Side-chain variation in a minibinder designed against NsrR

The starting design was a helical minibinder of 74 residues, modelled against the HTH-type transcriptional regulator NsrR. Its second helix formed most of the interface, and its first helix supplied the rest. All structures and effects on binding described here were predicted by computation, not measured in a laboratory.

Target sequence: MKLTLYSDYSLRVLMYAARKDERVQIDEIAKFYGISKNHLTKVVNNLATLGYLETTRGRGGGIRIKMAPEEINIGALIRKTEENFTLVECFDRETNTCPIAGICGLQNVLGEALNAYLSVLDKYTLQDVLFRKIAL

Starting binder sequence: NEAEREARRLLRVGREKLEEYRKNGASPRDALFYYVMMLDRKDLIQRMEGPISPEVKKQLETLMEEFKKYHRSQ

Modelled complex:
Amino acid sequence: MKLTLYSDYSLRVLMYAARKDERVQIDEIAKFYGISKNHLTKVVNNLATLGYLETTRGRGGGIRIKMAPEEINIGALIRKTEENFTLVECFDRETNTCPIAGICGLQNVLGEALNAYLSVLDKYTLQDVLFRKIAL
Amino acid sequence: NEAEREARRLLRVGREKLEEYRKNGASPRDALFYYVMMLDRKDLIQRMEGPISPEVKKQLETLMEEFKKYHRSQ
């Protein structure tokens, strides 16, 4: 399974903002990761709508983490940021052209794998993956 | 390859930030923050496809030590 760029960028923005734990410019994050500012702006706006970030408009605007990292469940986040959780074409109900969709033994096995994947992510919060020991 | 490309990017960005810190100064918190961000990024790059050239790998290690020394001196 492969996360979309949107989910990948969402995780990167949240980790950066949570570790900084103060207002940060989108440009700083874009430069650090080598990501287009245009793409990050779209990601930030959606994360703000979902309640993970707060944004400050205007000159010198920026972002700050809004939801506490220990309250940000990774499985829940990924479910909200993924446009399509399709392992194979057969799972995409809107564009599915597989002639055996719904009766395929492979589809059932892959569905079980997807559930296992999400179940593992449900065990972790953003807090769980943020901190490396700072006493270095 | 992706790992080499990303490693070279991290090296460039890290060197620019360290130069900025040496010129303008940085708070202990900012220096530690950036060091931690670079450590995490370096670990992720090591898991990417493709080998990182030994030269780039050594340059990254040297840069990480320079950052570590800098933030400790703040």
């Amino acid at each position: 399974m492969k996360l979309t760029l949107y989910s990948d960028y969402s995780l990167r923005v949240l980790m950066y903002a949570a570790r900084k734990d103060e207002r940060v410019q989108i440009d700083e994050i874009a430069k650090f990761y080598g990501i287009s500012k245009n793409h990050l702006t779209k990601v930030v706006n959606n994360l703000a709508t979902l309640g993970y970030l707060e944004t400050t408009r205007g000159r010198g605007g920026g972002i700050r983490i809004k939801m506490a990292p220990e309250e940000i469940n990774i499985g829940a986040l990924i479910r909200k940021t993924e446009e399509n959780f399709t392992l194979v074409e057969c799972f995409d109900r809107e564009t599915n052209t597989c002639p055996i969709a719904g009766i395929c033994g492979l589809q059932n096995v892959l569905g079980e794998a997807l559930n296992a994947y999400l179940s593992v992510l449900d065990k972790y919060t953003l807090q769980d993956v943020l901190f490396r020991k700072i006493a270095l | 390859n992706e790992a080499e490309r990303e490693a070279r990017r991290l090296l460039r960005v890290g060197r620019e930030k360290l130069e900025e810190y040496r010129k303008n100064g940085a708070s202990p918190r900012d220096a530690l923050f950036y060091y931690v961000m670079m450590l995490d990024r370096k670990d992720l790059i090591q898991r990417m496809e493709g080998p990182i050239s030994p030269e780039v790998k050594k340059q990254l290690e040297t840069l990480m030590e320079e950052f570590k020394k800098y933030h400790r001196s703040q």

On helix 2, binder F33, Y34, V36 and M37 covered a helical surface made up of target Y16, R19, K20 and F32. Binder D40 formed salt bridges with target R19 and R132, and binder D43 also paired with the latter. Like charges met where binder D30 approached target E22 and binder R41 approached target R12. From helix 1, binder R9, L10 and E16 reached target G34, F32 and K31, respectively. Each mutant was made from the current lead, initially this design, and compared with it. All changes refer to binder residues.

M37W, in helix 2, was predicted to weaken binding greatly. The methionine had nestled against target Y16, R19 and F32, whereas the mutant could not be placed reliably on the target. A rigid indole probably could not fit a space suited to a slender, flexible side chain.

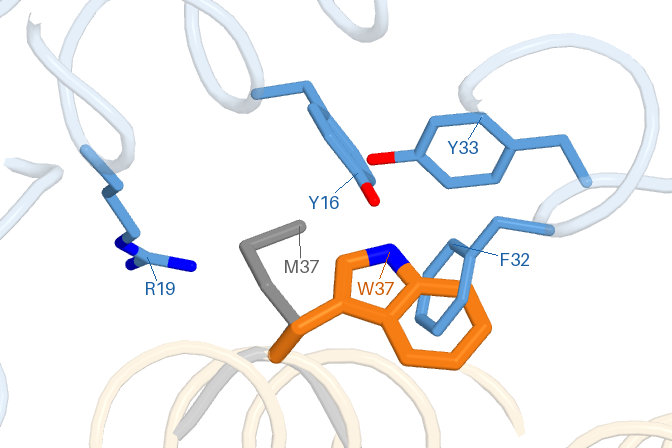
M37W laid onto the earlier design's pose, with the old side chain in gray, the new one in orange and target Y16, R19, F32 and Y33 in blue. Throughout, dashed lines are the polar contacts of just the one model drawn; the text counts only contacts that most of the models share.

The charge reversal R29D, early in helix 2, was predicted to be neutral and was not kept. The arginine had made a salt bridge with target E22 and a hydrogen bond to the backbone of target K20. Aspartate found no lasting partner, but binder D30 gained a salt bridge with target K20, which may have offset the loss.

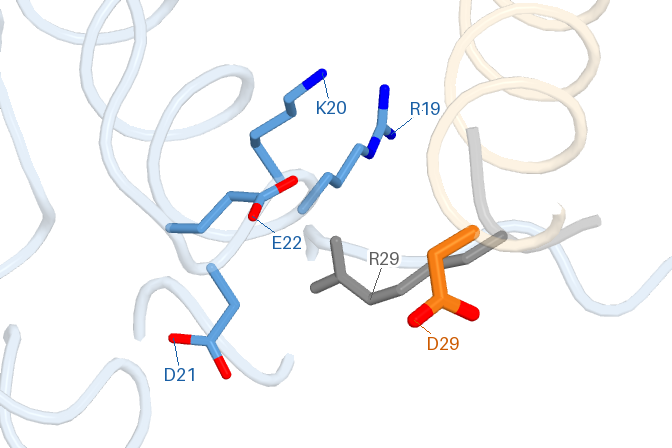
R29D beside target R19, K20, D21 and E22.

With R29W, Y35I and L39W together in helix 2, predicted affinity was far lower. Binder R29 had engaged target K20 and E22, and binder L39 had rested on target R132, while binder Y35 had no consistent contact. The tryptophans may have crowded the interface, but no dependable bound model emerged to show this.

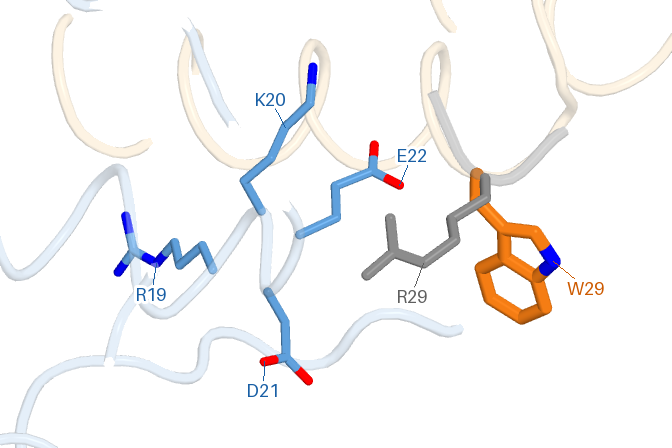
R29W superposed on the earlier design's pose, near target R19, K20, D21 and E22.

L32V, also in helix 2, left predicted affinity essentially unchanged, and the starting design remained the current lead. The shorter valine lost the leucine's contact with target I134, suggesting that this contact contributed little.

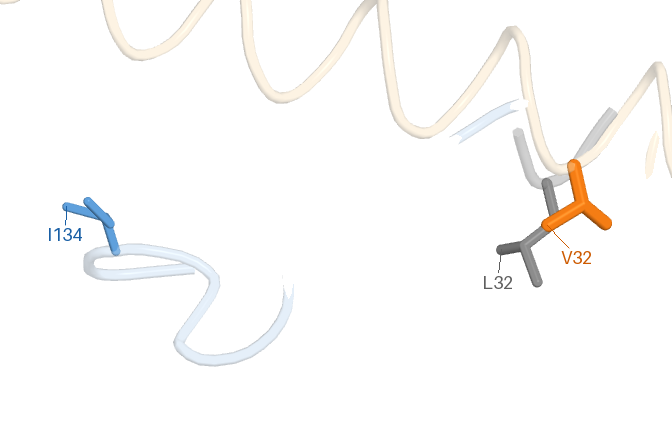
L32V next to target I134.

The helix 2 pair R29K and L44E was expected to enhance affinity greatly. Lysine gave up the arginine's polar bonds and only grazed target K20, D21 and E22, and binder E16 lost its salt bridge with target K31. At binder position 44, where leucine had lacked a regular partner, glutamate paired with target R12. This acid plausibly also eased the repulsion between target R12 and binder R41, although neither change was tested alone. Both were carried forward in the current lead.

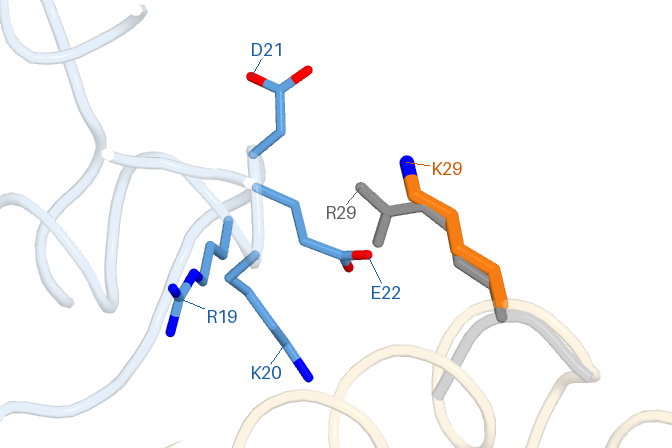
R29K alongside target R19, K20, D21 and E22.

Combining K17F in helix 1 with Y34E and R41L in helix 2 had a strongly negative predicted effect. Binder K17 had only brushed target E28, but binder Y34 had lain against target F32, and binder R41 against target F32 and Y33. The mutant's placement was uncertain. Putting an acid beside an aromatic patch may have cost more than removing the arginine's repulsion could repay.

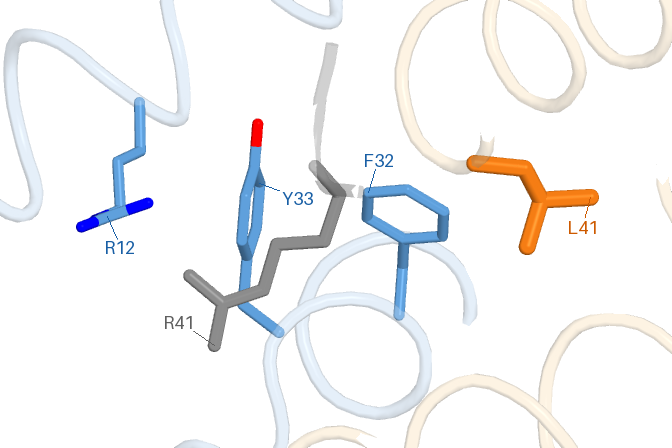
R41L overlaid on the earlier design's pose, with target R12, F32 and Y33.

Y34W with M37W was predicted to be highly deleterious. Both original side chains had touched target F32 from helix 2, and no convincing complex was obtained after their enlargement. M37W alone had produced a similar result in the starting design, so this mutant said little about tryptophan at binder position 34.

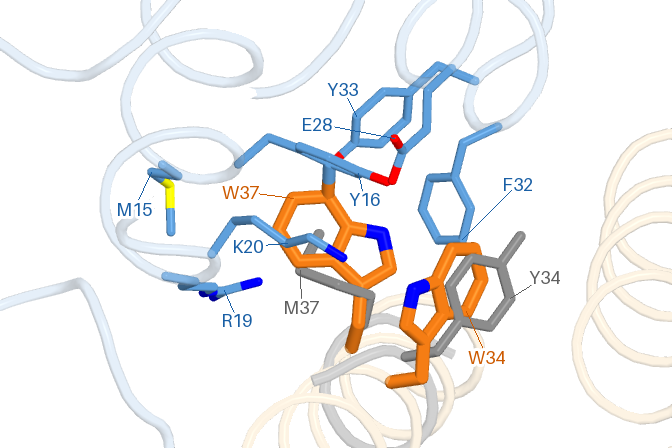
M37W and Y34W among target residues including Y16, R19, F32 and Y33.

Together, K29F and D40S in helix 2 were expected to reduce affinity sharply. The lysine had made only glancing contacts, whereas binder D40 had held a salt bridge with target R19. Short, uncharged serine cannot replace that pairing, which offers a likely explanation, but the changes were not separated and the bound arrangement was unresolved.

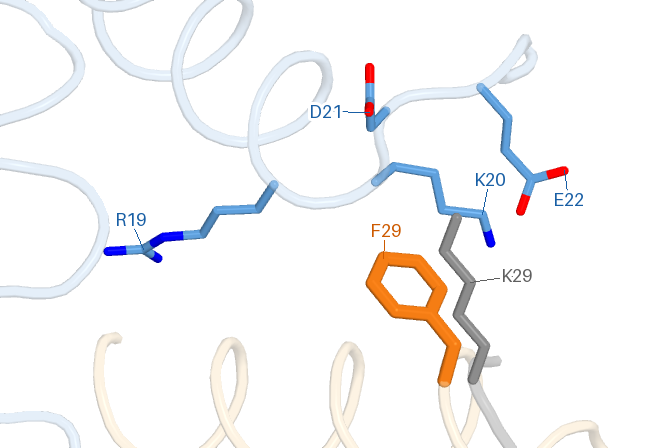
K29F near target R19, K20, D21 and E22.

Predicted affinity was also far lower for L10I in helix 1 combined with M38E in helix 2. Binder L10 had leaned on target F32, which binder M38 touched lightly, and the mutant had no trustworthy docked position. Branching nearer the backbone at one site, or a charge beside the ring at the other, could have disturbed this nonpolar cluster.

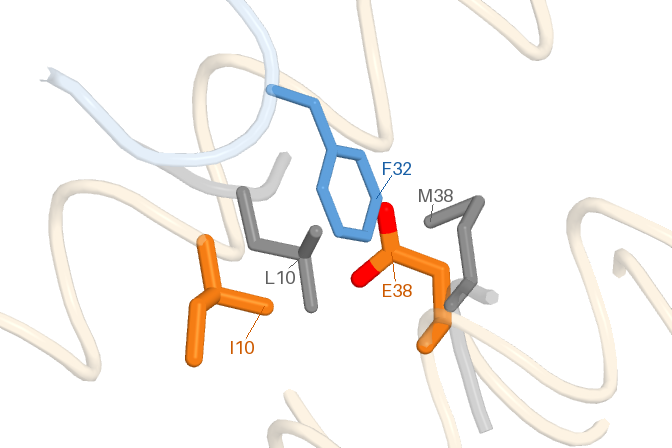
M38E and L10I around target F32.

R9E and L10V in helix 1, joined by L32M in helix 2, were predicted to weaken binding severely. Binder positions 9 and 10 lost their respective contacts with target G34 and F32. Binder L32 had met target L136 in the current lead, while its replacement merely skimmed target I134. The salt bridge from binder E16 to target K31 returned, but apparently could not make up for the lost packing.

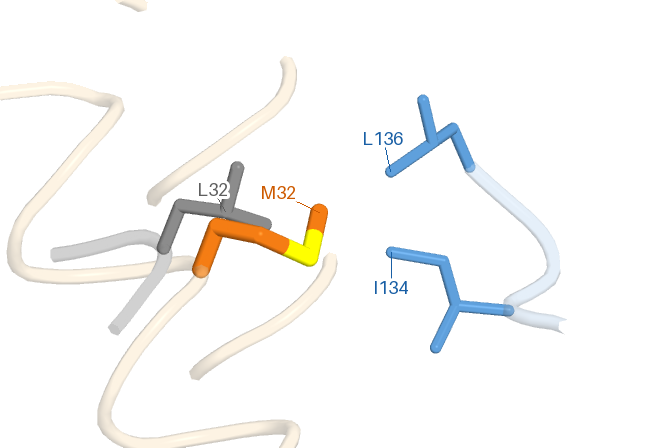
L32M with target I134 and L136.

For K58R, in helix 3, the predicted effect was negligible, and the change was not retained. Neither side chain engaged the target steadily, and the positive charge was conserved.

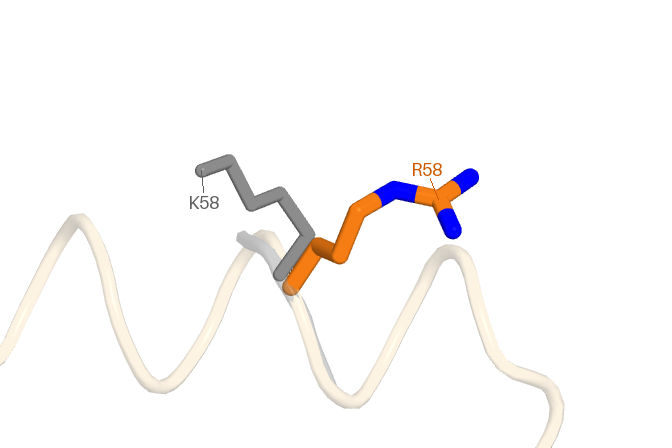
K58R, with no target residue close enough to be drawn.

The mutant carrying M37Y and E44Y in helix 2 had a much lower predicted affinity. It replaced both the methionine seated against target Y16, R19 and F32 and the acid paired with target R12, and it yielded no reliable binding geometry. Crowding by a ring, loss of the salt bridge or both may have been responsible.

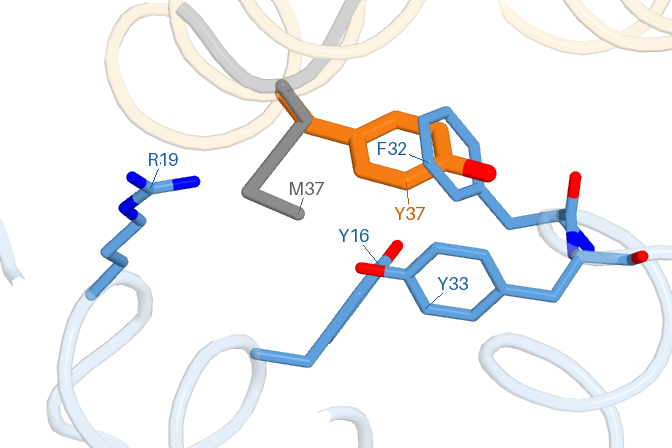
M37Y laid onto the earlier design's pose, facing target Y16, R19, F32 and Y33.

V13D in helix 1 with Q46K in helix 2 was expected to reduce affinity. The valine had lightly touched target K31 and F32, and the aspartate formed a salt bridge with that lysine, but binder L10 lost its contact with target F32. Binder position 46 had no stable partner before or after. The new ion pair seemed a poor exchange for nonpolar packing.

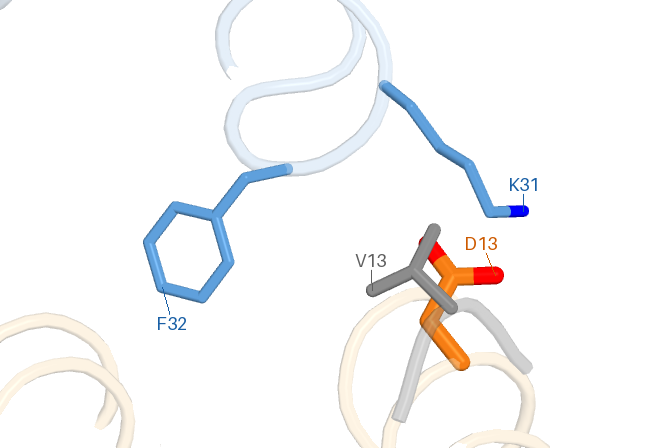
V13D beside target K31 and F32.

Y35L and M38L in helix 2, with S73Q in helix 3, were predicted to strengthen binding, and all three entered the current lead. Binder positions 32 and 35 both lost contact with target L136, binder L38 grazed target F32 much as methionine had, and binder position 73 remained unengaged. Binder E16 regained its salt bridge with target K31, but the contacts did not clearly explain the improvement.

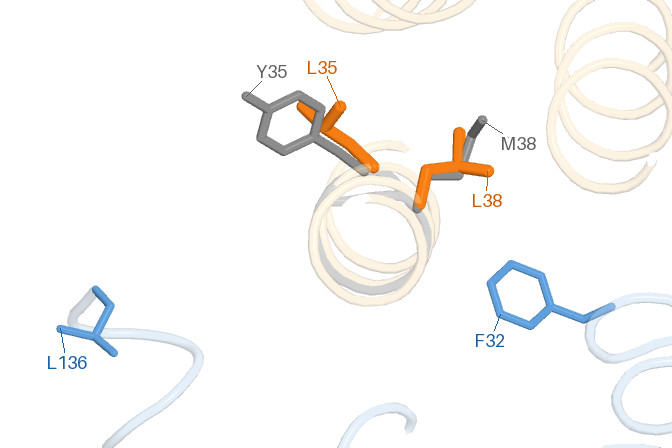
Y35L and M38L with target F32 and L136.

The neighbouring helix 2 changes M37R and L38K were predicted to be strongly deleterious. Nonpolar side chains that had faced target F32 became cationic, and the mutant could not be positioned with confidence. Burying these charges would probably be costly, particularly at binder position 37, next to the positive target R19.

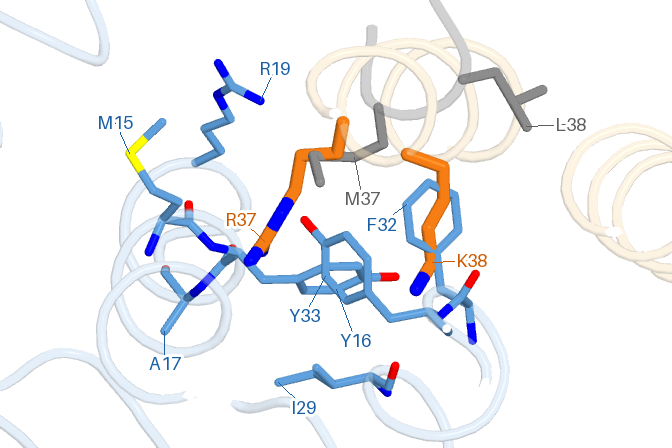
M37R and L38K superposed on the earlier design's pose, near target residues including Y16, R19, F32 and Y33.

H71I, in helix 3, had a positive predicted effect and was adopted into the current lead. Histidine had made no persistent contact, whereas isoleucine settled against target L136. Helix 2 gained packing as well, with binder L35, L38 and L39 meeting target I134, F32 and R132, respectively. An aliphatic partner for the target's terminal leucine may have helped the wider interface to seat more closely.

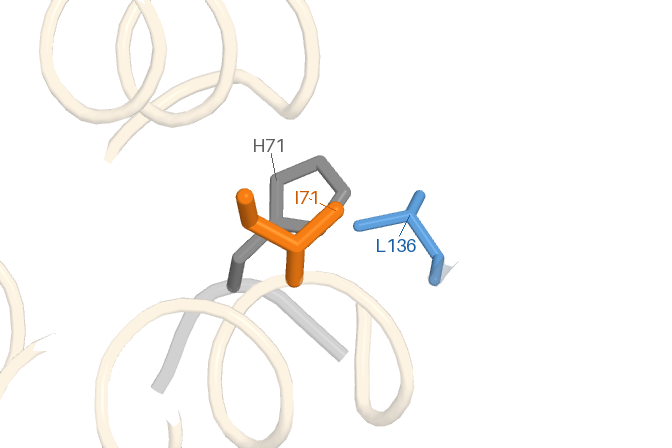
H71I next to target L136.

P28R, near the start of helix 2, was predicted to be neutral and was left out. Proline had no regular target contact and arginine only just reached target L136, which was apparently too little to matter.

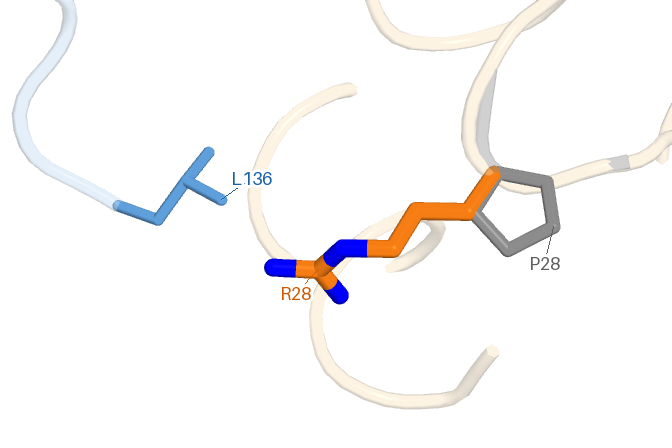
P28R near target L136.

The best design of the series carried R29K, Y35L, M38L, L44E, H71I and S73Q. Its predicted affinity was far higher than that of the starting design, and its interface was modelled with confidence. Helix 3 now took part, with binder K68, I71 and R72 gathered against target L136, and binder K68 and R72 hydrogen bonded to the backbone of target A135 and L136, respectively.

Final binder sequence: NEAEREARRLLRVGREKLEEYRKNGASPKDALFYLVMLLDRKDEIQRMEGPISPEVKKQLETLMEEFKKYIRQQ

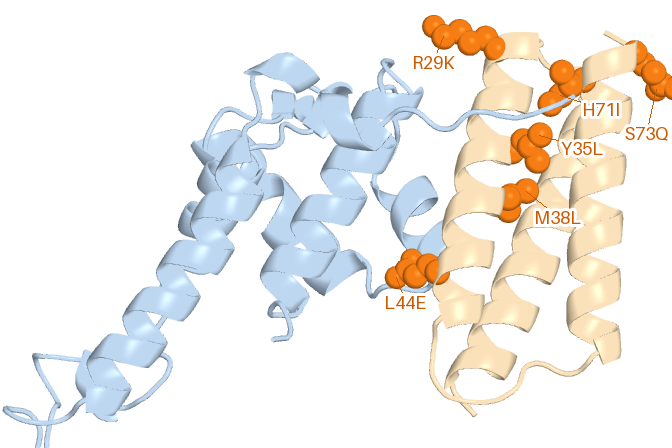
The whole final complex, with the target in pale blue, the binder in pale orange and the side chains that differ from the start as orange spheres.

Overall, the predictions favored a nonpolar core over target Y16, R19, K20 and F32, built from aromatic residues at binder positions 33 and 34, methionine at 37 and aliphatic residues at 10, 36 and 38. Beside this core, they favored acids at binder positions 40, 43 and 44 to meet target R19, R132 and R12. The target's terminal loop was best served by aliphatic side chains at binder positions 35, 39 and 71, although only the isoleucine at 71 was tested alone. Binder positions 28, 29, 32 and 58 tolerated the single changes tried. The predictions argued against tryptophan at binder position 37 and, less directly because the changes came in combination, against tyrosine or arginine there, new charges around target F32, replacement of binder L10, and removal of the acids at binder positions 40 and 44.